Side-chain replacements in a nanobody designed against TsaE

The starting design is a 113-residue nanobody modelled against the strands and neighboring loops of TsaE, a tRNA threonylcarbamoyladenosine biosynthesis protein from Magnetococcaceae.

Target sequence: MAAEGMLLTSESEEETARIAAALAQCVFEQTPEGLVIALHGDLGAGKTAFARGFVYAMGTPESTAVTSPTFTLLNPYEQGRMPLFHYDLYRLADAEELTLAGADEPLDGRSGAALVEWPQRAAELLPVDRLEITLAHQSPEQPNLRAVRFAALGPRSAAVLNALQTQWNSNRP

Starting nanobody: QVQLQESGGGLVQPGGSLRLSCAASGTTVKINEMGWYRQAPGKERELVASIFPSGVTVYAESVEGRFTISRDNVKNTLYLQMNSLKPEDTAMYYCRDFYGESWGQGTQVTVSS

Every structure and change in binding here is computed, not measured. Numbering runs sequentially along each chain rather than by an antibody scheme.

The interface centers on target R149. In the binder's CDR1, E33 forms a salt bridge with it and a hydrogen bond to target T134. In CDR2, F52 lies against target R149, F150 and A151, with V56 and V58 covering nearby surface. Framework residues Y37, E44 and L47 meet target Q138, Q142 and L7, respectively. In CDR3, F98 rests on target A136 and R149, R96 hydrogen-bonds to the backbone of target H137, and E101 sits near target D42.

1. What does S50→Y do in the binder's CDR2? Predicted affinity falls sharply. The serine only grazes target R149, and with tyrosine the nanobody cannot be placed reliably. There is probably too little room for a ring.

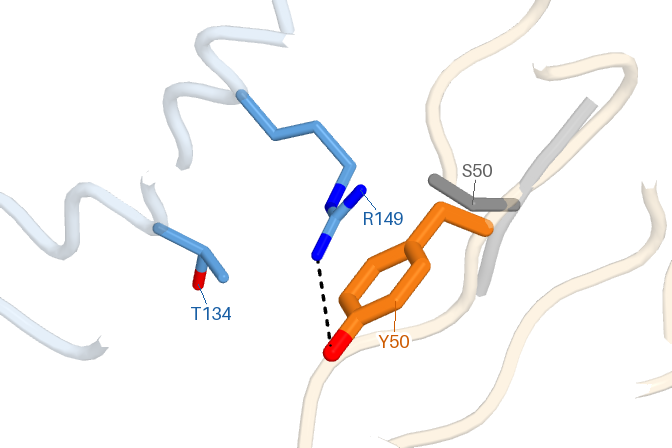
S50→Y beside target T134 and R149, with the old side chain gray, the new one orange and target residues blue. Each close-up shows one of several predicted models, with close polar atoms joined by dashes; a bond that most other predictions lack is treated as absent in the text.

2. How does the binder fare with F52→Y in CDR2 and Y99→D in CDR3? It greatly underperforms in silico. F52 normally covers target R149 through A151, while Y99 has no stable partner. The variant has no dependable bound arrangement, and this pair alone cannot tell us which replacement is responsible.

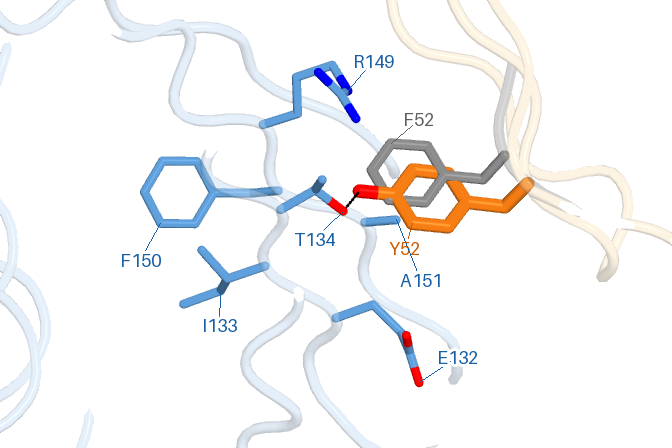
F52→Y with target E132, I133, T134, R149, F150 and A151.

3. What follows from G100→E in CDR3? Predicted affinity increases, and E100 enters the parent sequence, the best design so far. Neither glycine nor glutamate contacts the target consistently, so the contacts leave this gain unexplained.

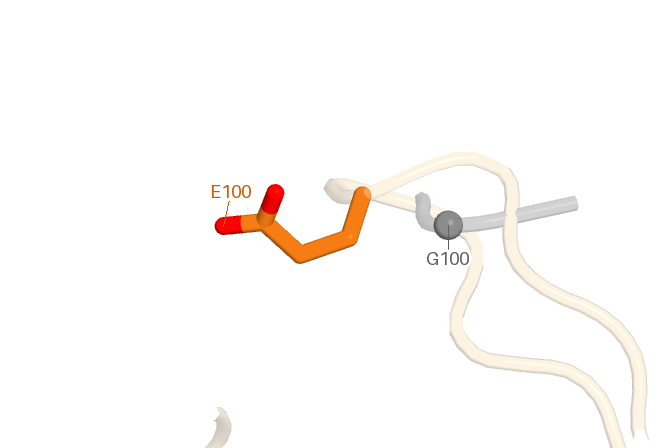
G100→E, with no target residue near enough to draw.

4. What about F52→I, which exchanges a ring for a branched hydrocarbon? It is computed to be strongly unfavorable. In the parent sequence, the ring spreads over target E132, R149, F150 and A151; with isoleucine, no convincing complex emerges. Hydrophobicity alone seems insufficient here.

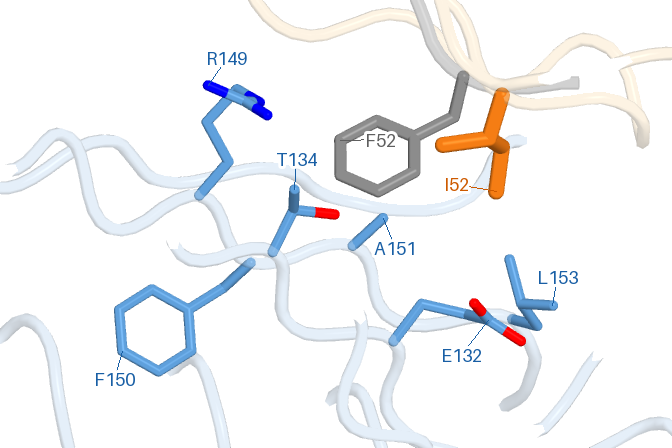
F52→I with target E132, T134, R149, F150, A151 and L153.

5. And F52→Y on its own? Predicted binding is greatly reduced. Tyrosine adds only a hydroxyl, yet the well-defined fit against target E132 and R149 through A151 gives way to an uncertain placement. The site may lack room for that polar tip, and this replacement could account for variant 2.

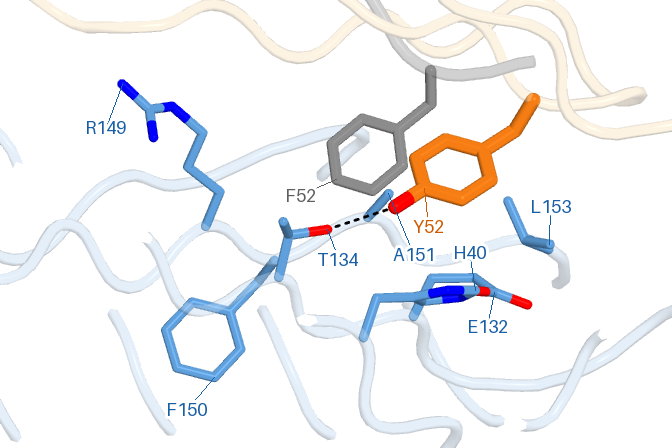
F52→Y among target residues including E132, T134, R149, F150 and A151.

6. What happens with E33→W in CDR1? Predicted affinity decreases steeply. Glutamate pairs with target R149 and hydrogen-bonds to target T134, whereas the tryptophan variant has no trustworthy docking position. Lost charge, added bulk or both may be the cause.

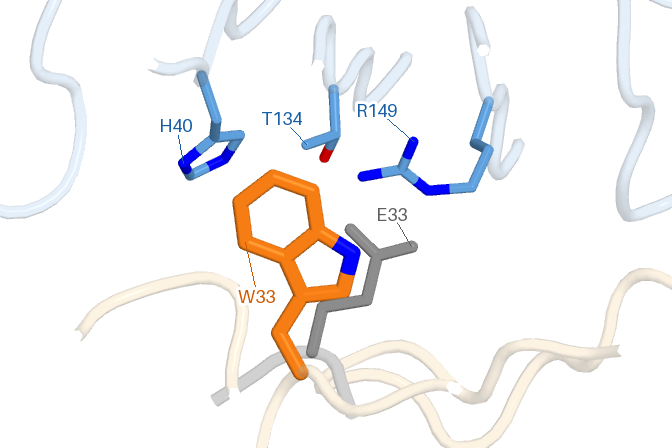
E33→W laid onto the earlier design's pose, with target H40, T134 and R149.

7. How does S54→G in CDR2 compare with the parent sequence? It underperforms in silico. Serine's light touch on target L153 disappears, although binder E44 and Y99 gain hydrogen bonds to target Q142 and H40, respectively. Glycine may loosen the loop that presents F52.

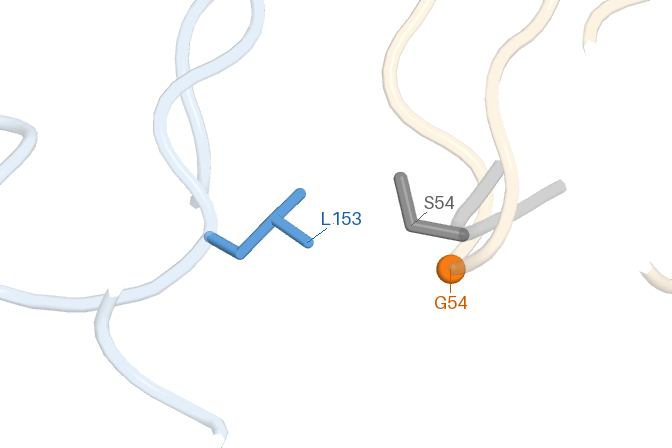
S54→G beside target L153.

8. What do F98→E and Y99→N do together in CDR3? Predicted affinity rises greatly, and both join the parent sequence. Position 98 gives up target A136 but stays against target R149, now with a salt bridge, despite the like charge of target D42 nearby. Position 99 just brushes target Q120 before and after. Binder Y37 also gains a hydrogen bond to R149, while binder R96 loses its bond to target H137. Charge pairing is a plausible explanation, though neither replacement is tested alone.

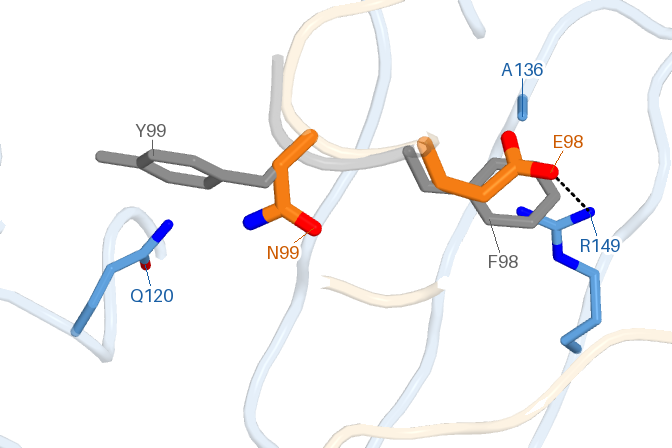
F98→E and Y99→N with target Q120, A136 and R149.

9. Where do P53→S and T57→I, both in CDR2, take the design? Predicted binding is much reduced. Position 53 still lacks a lasting contact, and position 57 still skims target G5. Elsewhere, binder Y37 and L47 lose hydrogen bonds to target R149 and Q138, while binder S50 and R45 gain them. Removing proline may reshape the loop and shift the fit.

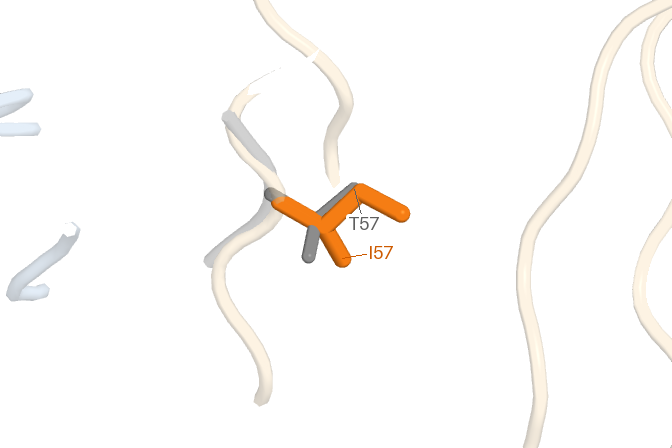
T57→I, with no target residue within drawing range.

10. What if F52→E puts another acid near the target's central arginine? Predicted affinity falls a long way. The ring's broad contact is removed, and the model finds no reliable way to seat the binder. Glutamate probably cannot replace that flat surface, and target E132 may repel it.

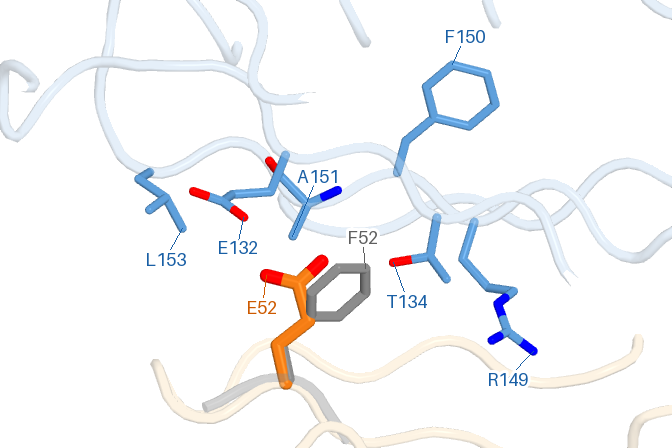
F52→E laid onto the earlier design's pose, with target E132, T134, R149, F150, A151 and L153.

11. How do T57→N and V58→Y fare in CDR2? The pair is computed to be highly unfavorable. N57 gains a backbone-to-backbone hydrogen bond with target G5, but Y58 lies on target M6 and L7, abandoning valine's contacts with G5 and R149. Binder Y37 also loses its bond to R149. The larger ring may displace its neighbors, although the two effects are not separated.

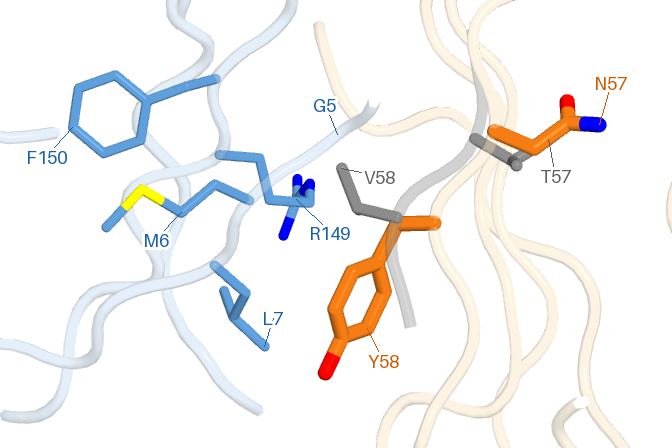
V58→Y and T57→N with target G5, M6, L7, R149 and F150.

12. What about V58→T, which nearly preserves the shape? Predicted affinity decreases. Threonine meets the same target residues, G5, M6 and R149, so the likely cost is putting a hydroxyl where a methyl group was sheltered from water.

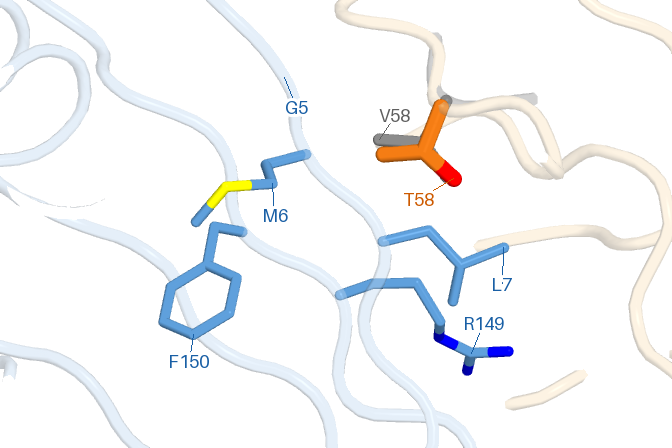
V58→T with target G5, M6, L7, R149 and F150.

13. What does the charge reversal E101→K do in CDR3? Predicted binding is reduced. Lysine turns a like-charge encounter with target D42 into a salt bridge, but loses glutamate's hydrogen bond to the backbone of target L43. That bond may be worth more than the new ion pair.

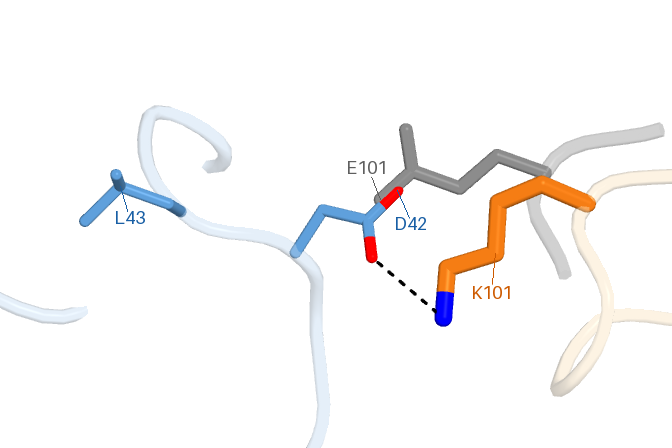
E101→K with target D42 and L43.

14. What does T57→I do by itself? Predicted binding is essentially unchanged, and the parent sequence keeps threonine. A faint contact with target G5 goes, and binder R45 gains a backbone hydrogen bond to target Q138. This points to P53→S, alone or in combination, as the problem in variant 9.

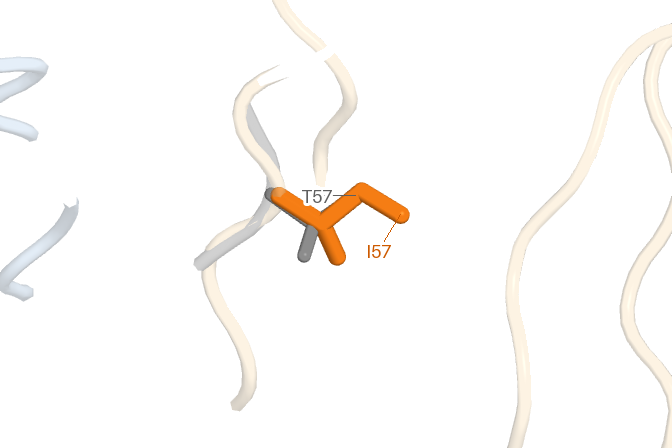
T57→I, with no target residue close enough to show.

15. How does one more carbon, through V58→I, affect the binder? The variant underperforms in silico. Isoleucine keeps target G5 and M6 but trades R149 for L7. Taken with threonine and tyrosine, this suggests that position 58 suits a side chain both small and nonpolar.

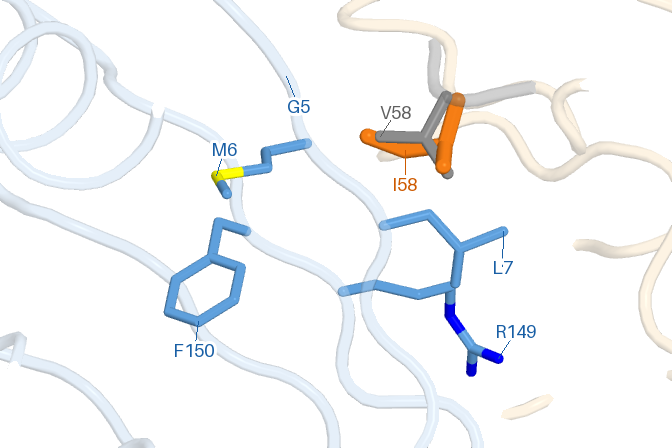
V58→I with target G5, M6, L7, R149 and F150.

16. What comes of I31→L in CDR1 with E98→F in CDR3? Predicted affinity falls markedly. Position 31 has no persistent target contact either way. Phenylalanine regains target A136 but forfeits the salt bridge to target R149, and binder Y37 loses its bond to that arginine. This supports a role for E98 in variant 8, though an indirect effect of I31→L remains possible.

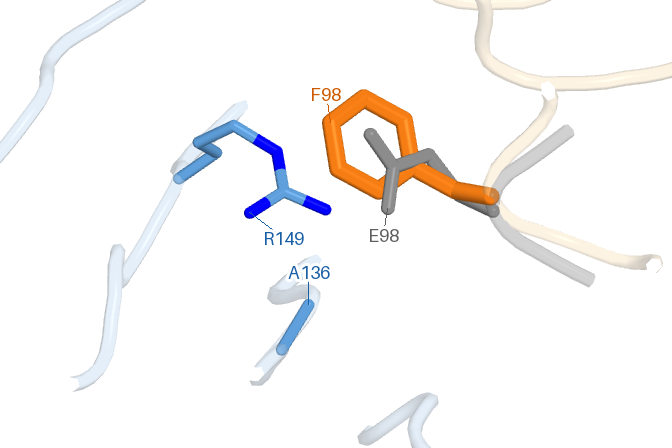
E98→F with target A136 and R149.

17. What does a neutral amide offer, through F52→Q? It is computed to be very unfavorable. Glutamine only lightly touches target E132, T134 and A151, losing the ring's contacts with R149 and F150. Binder Y37 loses its bond to R149, and binder V56 leaves target E4. Like the other replacements at 52, this suggests a need for a flat, wholly nonpolar ring.

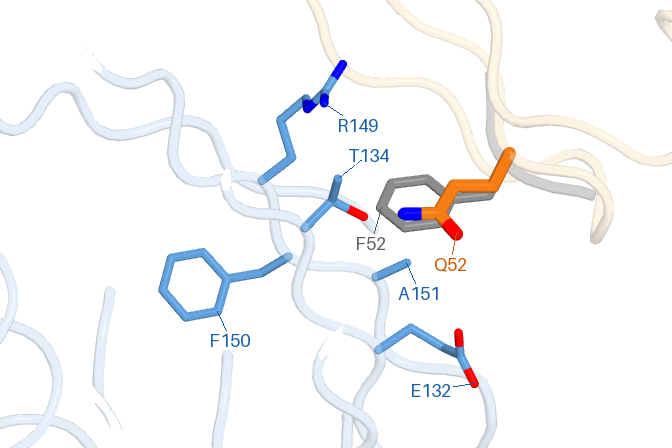
F52→Q with target E132, T134, R149, F150 and A151.

The best design overall is variant 8, carrying F98→E, Y99→N and G100→E. It far outperforms the starting nanobody in silico, and its interface is predicted with moderate confidence.

Final sequence: QVQLQESGGGLVQPGGSLRLSCAASGTTVKINEMGWYRQAPGKERELVASIFPSGVTVYAESVEGRFTISRDNVKNTLYLQMNSLKPEDTAMYYCRDENEESWGQGTQVTVSS

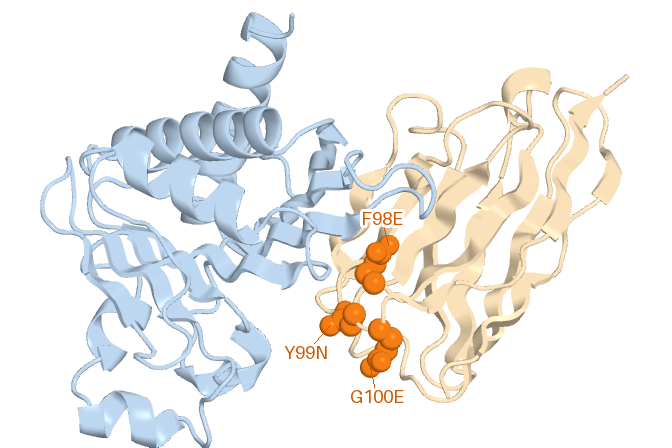
The whole final complex, with the target pale blue, the binder pale orange and side chains that differ from the start as orange spheres.

What, then, does this target want from a binder? The predictions favor surrounding target R149 with glutamates at binder positions 33 and 98 and a hydrogen-bonding tyrosine at 37. Alongside these, they favor phenylalanine at 52 and valine at 58 for close nonpolar contact, and glutamate at 101 to reach the backbone of target L43. Binder E44, R45, L47, V56 and R96 complete the modelled interface, though none is varied. Glutamate at 100, serine at 54 and probably proline at 53 are preferred despite little direct contact, while position 57 tolerates isoleucine.

The predictions argue against large rings at 33 and 50, extra size or polarity at 58, and even a close analogue of phenylalanine at 52. They also caution against judging a replacement by one new bond, since a salt bridge gained at 101 comes with lower predicted affinity.